The binder, an antibody Fv, covers a patch of the CRISPR-associated endoribonuclease Cas2 made of an acidic helical face, the end of another helix and neighbouring loops.

Target sequence: MWMLVMFDLPVDTDENRKAANDFRHDLLDFGFERCQYSVYLRFCEGREQADTWTRRVQAVLPPGGKVYCLYFTDKQYEGIVRFERRQRRKKVKNPDQYQLF

Starting Fv: VH: EVQLQESGPSLVKPSQTLSLTCSVTGDSITSDTWSWIRKFPGNKLEYMGYIKPLGNTNYHPSLKSRISITRDTSKNQYYLQLNSVTTEDTATYYCASDRLGVWGAGTTVTVSS VL: DIVLTQSPATLSVTPGDSVSLSCRASQSVDDYLHWYQQKSHESPRLLIKYASTLVSGIPSRFSGSGSGTDFTLSINSVETEDFGMYFCQQNKNVPYTFGGGTKLEIK

Computed backbone of the complex, before any changes:
């Protein structure tokens, strides 16, 4: 199962920019990887782990803005279509089960 | 149940550093954002800043040059340091949980020569 | 900084009256506005979060409404224990800010 965090945060003051940047670093420290600007992904072993990470993300939420948490099955994740410079890109892979031990 | 308690000196001389401790029970300080707020004579409240679960801080811009919020996770405590105090820093200082809106009882600090 | 303006500064009422306290923001805070009560020699107590969500354990005579810039705290049938200071607080933008307060006092 995959967890996606996407957000739109206020950046109109130095303090808001710091809060937004701190949130991005917190997601990286939680093991999320940046997919795009303001879009982050993390693999979760199941629903309970995804719920745990949702609570952890909630604990580090920045002021204001909107933060969405989306959840995908491994099948849905492998089905993601990517385009870069108007070209379809290689399919993404789920982690090997062996790497999780 | 989360409880917070402030501790520190009640009197500080001008130009010195004000140092306060917040002791937290009922939750880990790594599971929430924790803040310092002060109430001036005349009932004006000022949010001074916070420390996040992973240690990131953010401060009121008027205090940024002289404030520090730190923590000791092994003691479940977090701290306020305010440098170069003046009589205008005389206030009641509160620690608070950002997520729960629960505050400590407050500690009154007077800055006077 | 977002300025929160509370009115009136003082509201004198008899127990049993219903009252409304106003908080106005200098720019939109969406629904990131919270209401606190502070009685003499006590710490602030959170009453309402996110403009209208009643905090667990707070009497149902308290309610909140509004969004954007104009917010109201309502107390239906004021009780003697309700007298004290009321503050609004926004946490949409850093620095977080408080209103100047409304004193609810016995007439």
């Amino acid at each position: 199962m995959w967890m996606l965090v996407m957000f739109d945060l206020p950046v109109d003051t130095d303090e808001n920019r710091k809060a937004a940047n701190d949130f991005r670093h917190d997601l990286l420290d939680f093991g999320f990887e940046r997919c795009q600007y303001s879009v982050y992904l993390r693999f979760c072993e199941g629903r309970e782990q995804a719920d745990t990470w949702t609570r952890r993300v909630q604990a580090v939420l920045p002021p204001g803005g909107k933060v969405y948490c989306l959840y995908f099955t491994d099948k849905q994740y492998e089905g993601i279509v990517r385009f870069e410079r108007r070209q379809r890109r290689k399919k993404v892979k789920n982690p090997d089960q062996y790497q999780l031990f | 149940e989360v409880q917070l308690q402030e501790s520190g000196p009640s009197l500080v001389k001008p130009s010195q550093t004000l140092s306060l401790t917040c002791s937290v029970t009922g939750d880990s300080i790594t599971s929430d954002t924790w803040s310092w707020i002060r109430k001036f004579p005349g009932n004006k409240l000022e949010y001074m800043g916070y420390i996040k679960p992973l240690g990131n801080t953010n401060y009121h811009p008027s205090l940024k040059s002289r404030i520090s919020i730190t923590r000791d996770t092994s003691k479940n405590q977090y701290y306020l340091q305010l440098n170069s105090v003046t009589t205008e820093d005389t206030a009641t200082y509160y620690c608070a949980s950002d997520r729960l809106g629960v505050w400590g009882a407050g500690t009154t600090v007077t800055v006077s020569s | 900084d977002i300025v929160l303006t509370q009115s009136p500064a003082t509201l004198s009422v008899t127990p049993g009256d219903s009252v409304s306290l106003s908080c106005r923001a200098s720019q939109s805070v969406d629904d990131y506005l919270h209401w606190y009560q502070q009685k003499s020699h006590e710490s602030p107590r959170l009453l309402i979060k996110y403009a209208s969500t009643l905090v667990s354990g707070i009497p149902s005579r308290f309610s909140g409404s509004g969004s954007g810039t104009d917010f109201t705290l309502s107390i239906n049938s004021v009780e003697t224990e309700d007298f004290g200071m009321y503050f609004c607080q926004q946490n949409k933008n850093v620095p977080y800010t408080f209103g100047g307060g409304t004193k609810l006092e016995i007439k």

Heavy- and light-chain residues carry the prefixes H: and L:, target residues carry none, and numbering runs sequentially along each chain. All structures and binding changes here come from computation, not experiment.

At the start, CDR-H2 lies against target residues E15, K18, D22, D26, F30, A59 and V60, while the light chain meets E15, N16 and the P63–G65 loop. Each mutant is compared with the baseline, the best design up to that point.

## Mutant 1

H:L54→Q/H:N58→D weakens predicted binding. In CDR-H2, H:L54 rests against D26 and F30, and H:N58 hydrogen-bonds to the backbone of E15. The mutant cannot be placed reliably, so its contacts are unknown, but a polar amide beside F30 and an acid beside E15 are both plausible liabilities.

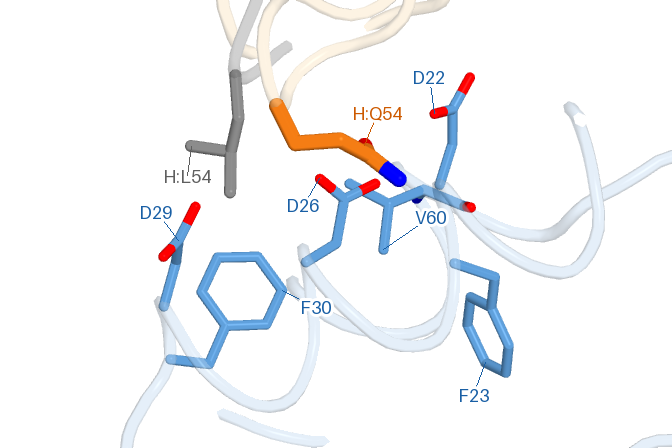
H:L54→Q overlaid on the baseline pose near D26 and F30, with the old side chain gray, the new one orange and target residues blue. Only one of the repeated predictions is pictured each time, with dashes for its possible hydrogen bonds; a bond that most other predictions lack is treated as absent in the text.

## Mutant 2

H:Y50→N/H:T57→I ranks worse and leaves the binding mode uncertain. H:Y50 only grazes A19 and P63, and H:T57 bonds to K18 through its backbone, which isoleucine also has. These contacts do not explain the loss.

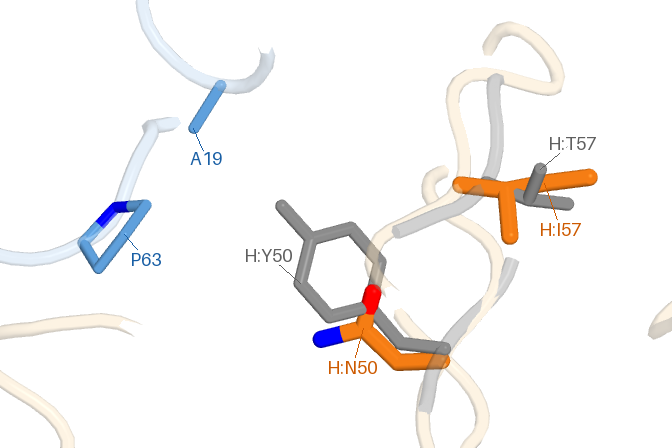
H:Y50→N/H:T57→I overlaid on the baseline pose near A19 and P63.

## Mutant 3

H:Y50→P/H:L54→R is predicted to bind worse, with no dependable placement. Proline may distort the strand leading into CDR-H2, and arginine puts a charge where leucine meets the ring of F30. Either could be responsible.

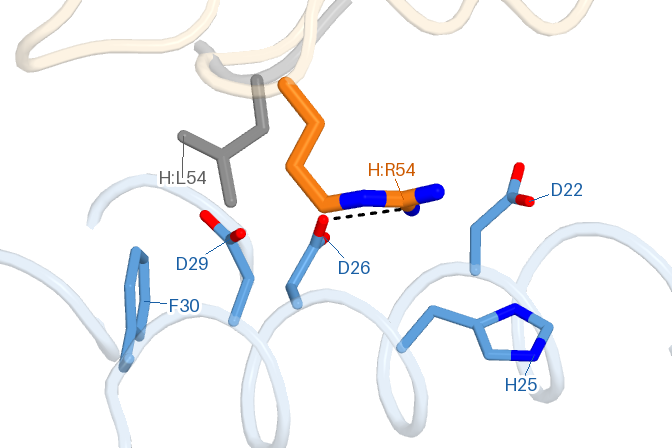
H:L54→R beside D26, D29 and F30.

## Mutant 4

H:N56→L/L:N91→D is predicted to be damaging. H:N56 lies against D22 and hydrogen-bonds to D26, a bond that a leucine side chain cannot make. L:N91, in CDR-L3, only skims P63 and G64. The modelled complex is too uncertain to show new contacts.

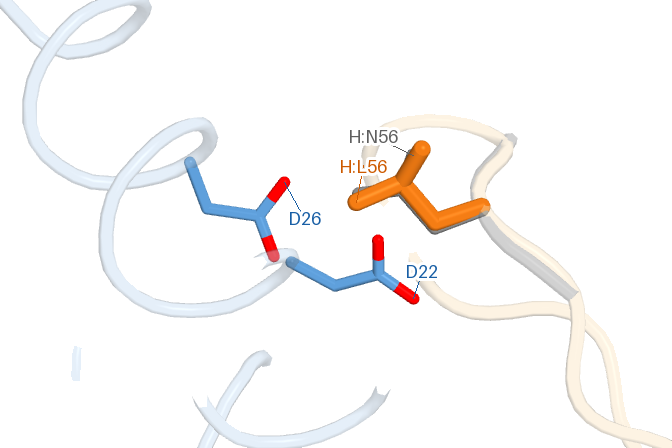
H:N56→L overlaid on the baseline pose near D22 and D26.

## Mutant 5

With H:Y50→T/H:K52→R, predicted binding is weaker and the pose doubtful. H:K52 forms a salt bridge with D26, leans on V60 and hydrogen-bonds to its backbone. Arginine keeps the charge, so its bulk or the loss of the tyrosine ring may be the difficulty.

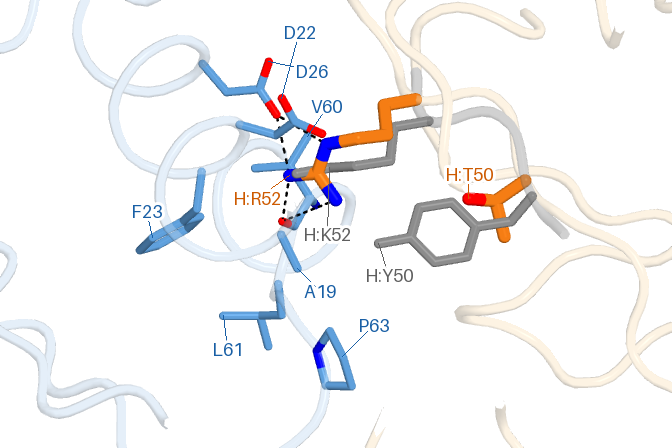
H:Y50→T/H:K52→R among A19, D26, V60 and P63.

## Mutant 6

H:P53→V/H:N58→S ranks worse, without a trustworthy pose. H:P53 sits against A59 and V60, where valine would remain nonpolar but branch differently. Serine may be too short to reach the E15 backbone as asparagine does.

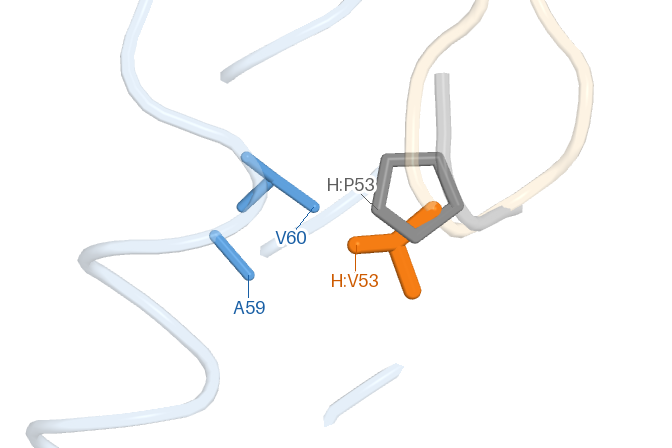
H:P53→V beside A59 and V60.

## Mutant 7

H:K52→E/H:N56→S is predicted to bind worse. Both original side chains bond to D26. Glutamate would face that acid with a like charge, and serine shortens the other partner, although no reliable structure supports either explanation.

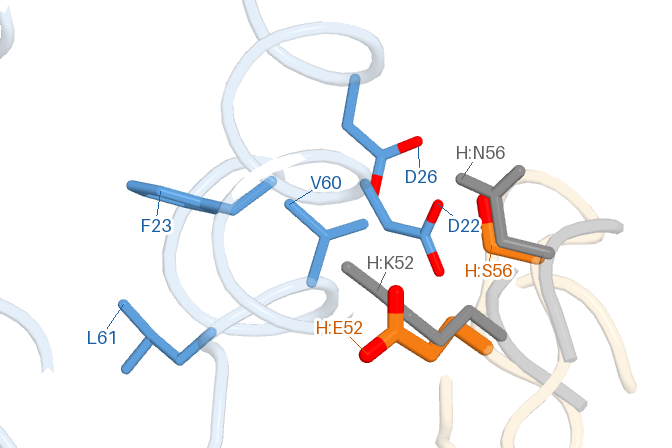
H:K52→E/H:N56→S overlaid on the baseline pose near D22, D26 and V60.

## Mutant 8

H:K52→H/H:N58→K gives weaker predicted binding and an unsettled pose. The original residues engage D26, V60 and E15. Lysine might seem to suit E15, but H:N58 bonds to its backbone, where geometry may count for more than charge. The histidine's share of the loss is unknown.

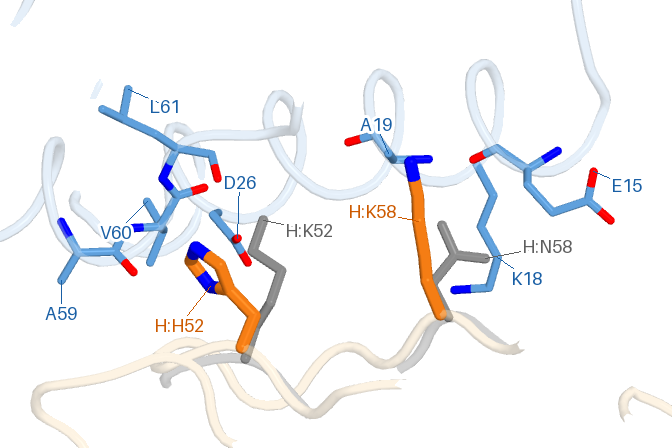
H:K52→H/H:N58→K overlaid on the baseline pose near E15, D26 and V60.

## Mutant 9

L:V94→N is predicted to be damaging on its own. This CDR-L3 valine nestles against E15 and P63 while its backbone bonds to N16. The mutant has no clear placement, which suggests that a compact nonpolar side chain helps seat the loop.

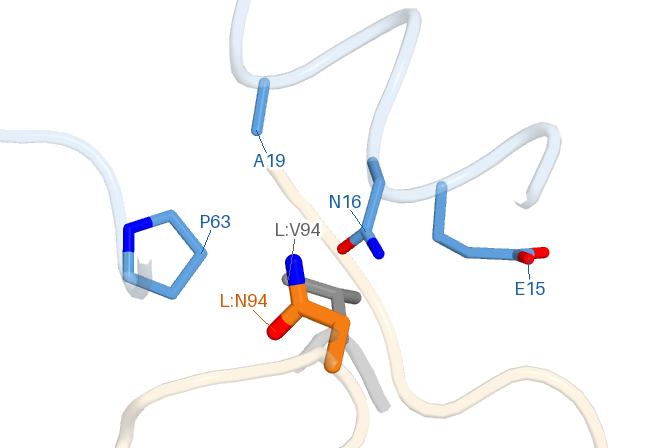
L:V94→N among E15, N16 and P63.

## Mutant 10

H:N58→D ranks worse and cannot be docked with confidence. Aspartate keeps the shape of asparagine but replaces its hydrogen-bond donor with a negative charge, probably forfeiting the bond to the E15 backbone. This substitution alone could account for mutant 1.

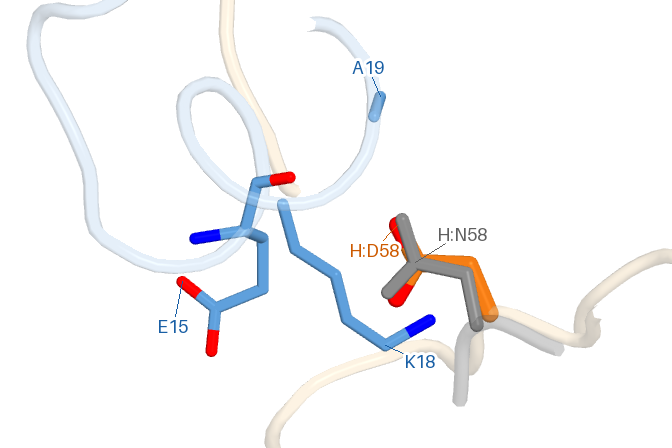
H:N58→D beside E15, K18 and A19.

## Mutant 11

H:L54→M/H:N56→R strengthens predicted binding and becomes the baseline. Methionine keeps the leucine's contacts with D26 and F30 and also reaches D29. Arginine lies along D22 and H25 and replaces the asparagine's hydrogen bond with salt bridges to D26 and D29. H:T33 also gains a bond to the A59 backbone. A long cation suits acids on successive helical turns, though the two substitutions cannot be credited separately.

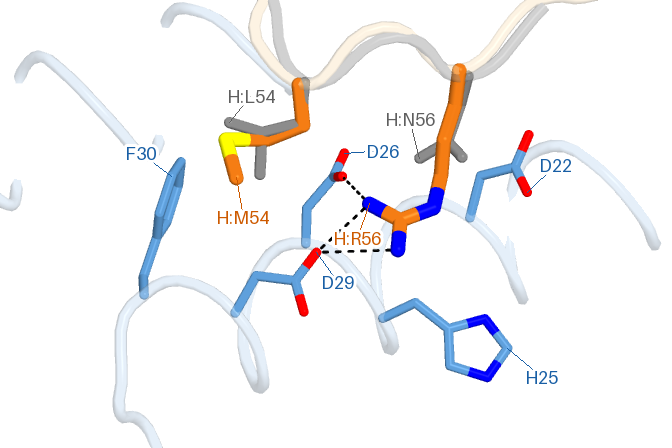
H:L54→M/H:N56→R against D22, H25, D26, D29 and F30.

## Mutant 12

L:P95→N is predicted to be advantageous and is carried forward. The CDR-L3 proline has no lasting contact with the target, whereas asparagine hydrogen-bonds to T13. New contacts form between L:N93 and P10, L:V94 and N16, and H:N58 and E15, while the bonds from H:T33 to A59 and from L:K92 to G64 disappear. The added polar contact and the resettled loop apparently outweigh those losses.

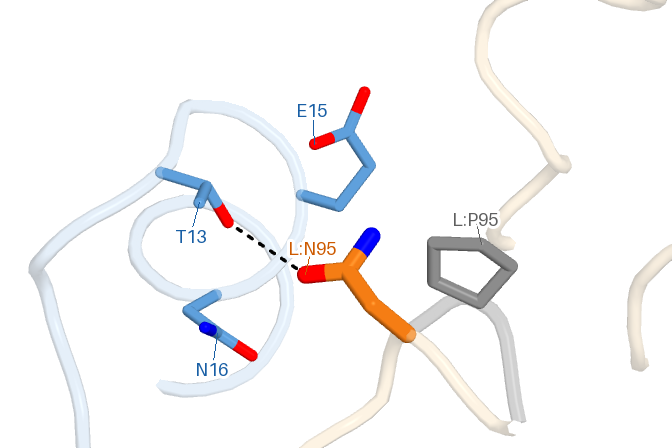
L:P95→N near T13, E15 and N16.

## Mutant 13

With H:R56→L, predicted binding is far weaker and the pose becomes unreliable. Leucine cannot replace the salt bridges to D26 and D29. Because this substitution stands alone, it is good evidence that the arginine anchors the modelled interface.

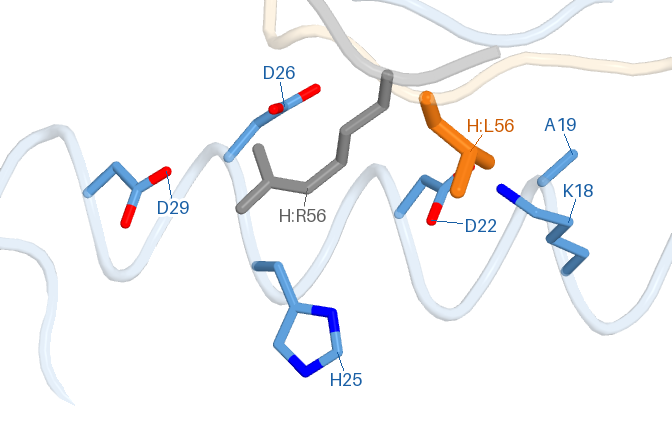
H:R56→L overlaid on the baseline pose near D22, H25, D26 and D29.

## Mutant 14

H:Y50→N/L:N95→Y ranks far worse, with no credible placement. H:Y50 only brushes A19, while L:N95 bonds to T13, where a tyrosine ring may be too large. Every mutant that replaces H:Y50 loses ground, but always alongside another substitution.

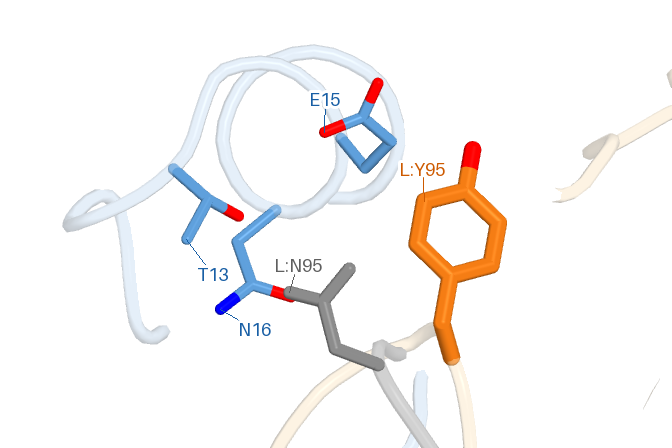
L:N95→Y near T13, E15 and N16.

## Mutant 15

H:P53→A is predicted to be tolerated, ranking about level, so the baseline keeps proline. Alanine still meets A59 but no longer V60. H:M54 loses touch with D29, and H:R56 settles closer against D26. The contact between proline and V60 seems dispensable.

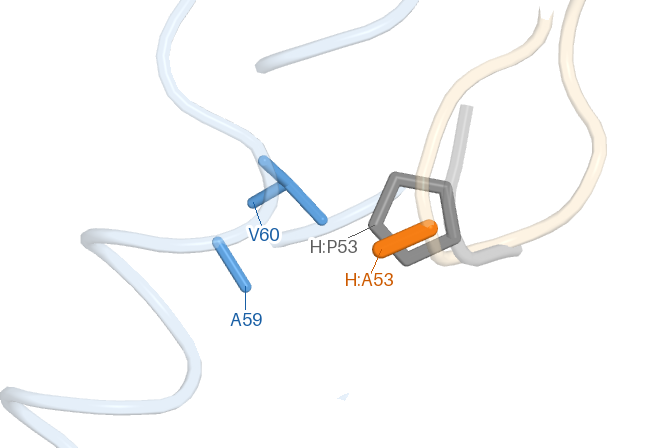
H:P53→A beside A59 and V60.

## Mutant 16

H:K52→T/L:Y96→I is predicted to bind better and becomes the baseline. Threonine gives up the lysine's contacts with D26 and V60, and isoleucine only grazes P63, on which the CDR-L3 tyrosine rested. Elsewhere, H:R56 leaves H25 and lies against D26, H:M54 leaves D29, and L:N95 gains a hydrogen bond to E15. The direct contacts do not explain the gain. Perhaps smaller side chains let their neighbours settle, with H:R56 already pairing with D26.

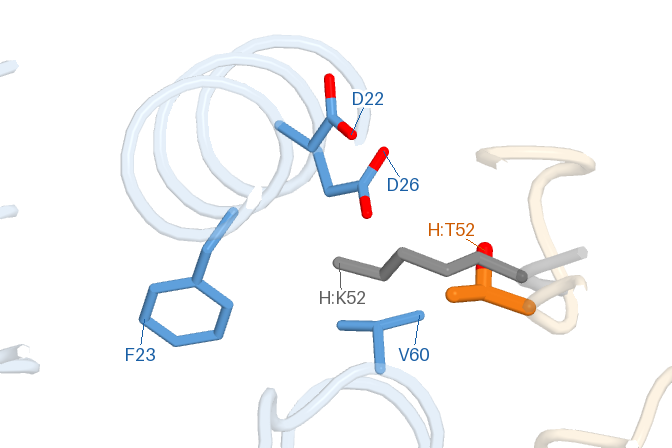
H:K52→T near D22, D26 and V60.

## Mutant 17

H:R56→K/H:N58→M is predicted to be severely damaging. The pose shifts, neither new residue holds a stable contact, and L:N95 loses its bond to E15. Lysine keeps the charge but lacks the broad guanidinium that spans D26 and D29, and methionine lacks the amide that bonds to E15. Both anchors go together, so the blame cannot be divided.

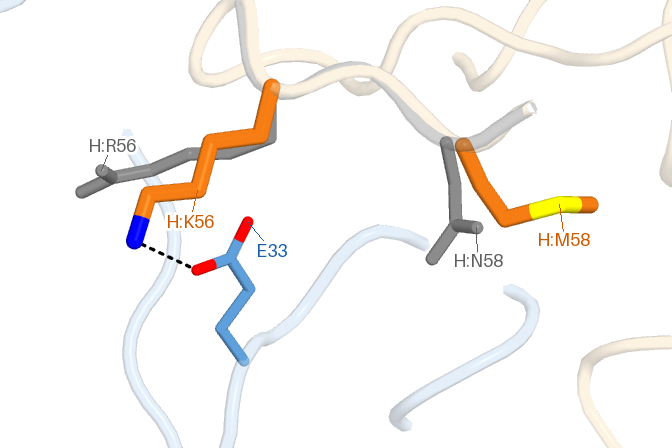
H:R56→K/H:N58→M with the baseline binder overlaid on the new pose, near E33.

## Mutant 18

H:M54→L/H:R99→T weakens predicted binding. Leucine meets D26 and F30 just as methionine does, but H:R56 no longer lies as closely against D26. In CDR-H3, threonine loses the arginine's glancing contact with Q58. Methionine may support H:R56 better, or the lost positive charge may matter on this acidic surface.

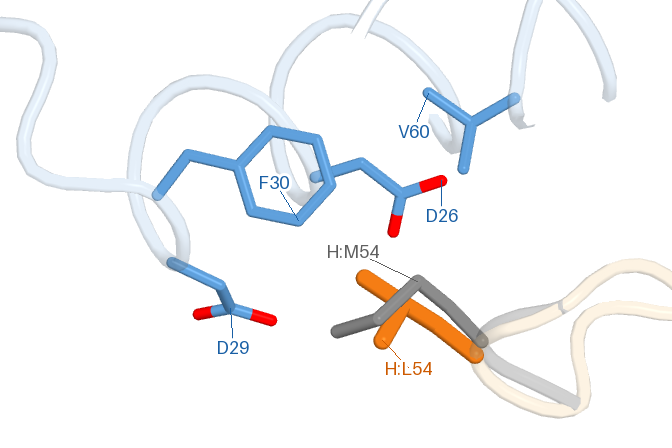
H:M54→L beside D26, D29 and F30.

## What the surface favors

The best design is mutant 16, which carries H:K52→T/H:L54→M/H:N56→R/L:P95→N/L:Y96→I. It ranks far better than the starting Fv, and its interface is predicted with confidence.

Final Fv: VH: EVQLQESGPSLVKPSQTLSLTCSVTGDSITSDTWSWIRKFPGNKLEYMGYITPMGRTNYHPSLKSRISITRDTSKNQYYLQLNSVTTEDTATYYCASDRLGVWGAGTTVTVSS VL: DIVLTQSPATLSVTPGDSVSLSCRASQSVDDYLHWYQQKSHESPRLLIKYASTLVSGIPSRFSGSGSGTDFTLSINSVETEDFGMYFCQQNKNVNITFGGGTKLEIK

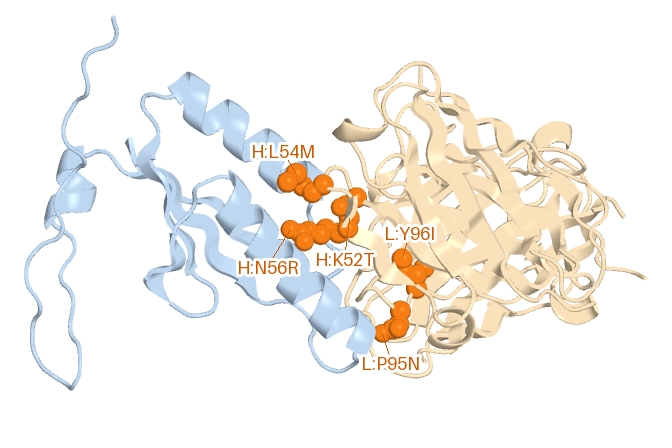
The final complex, with the target pale blue, the binder pale orange and the side chains that differ from the start as orange spheres.

The predictions favor an interface carried by CDR-H2 and CDR-L3. On the acidic helix, they favor arginine at H:56 to bridge D26 and D29, a flexible nonpolar residue such as methionine at H:54 against F30, and proline or alanine at H:53 beside A59. Around T13, E15 and N16, they favor neutral amides at H:58 and L:95, with valine at L:94 reaching across to P63. Smaller residues at H:52 and L:96 are favored as a pair, tested only with H:R56 in place.

The clearest things to avoid are leucine at H:56, an acid at H:58 and asparagine at L:94. Polar residues at H:54, a bulky ring at L:95 and replacements for H:Y50 also fare poorly in the predictions, though only in combination with other substitutions.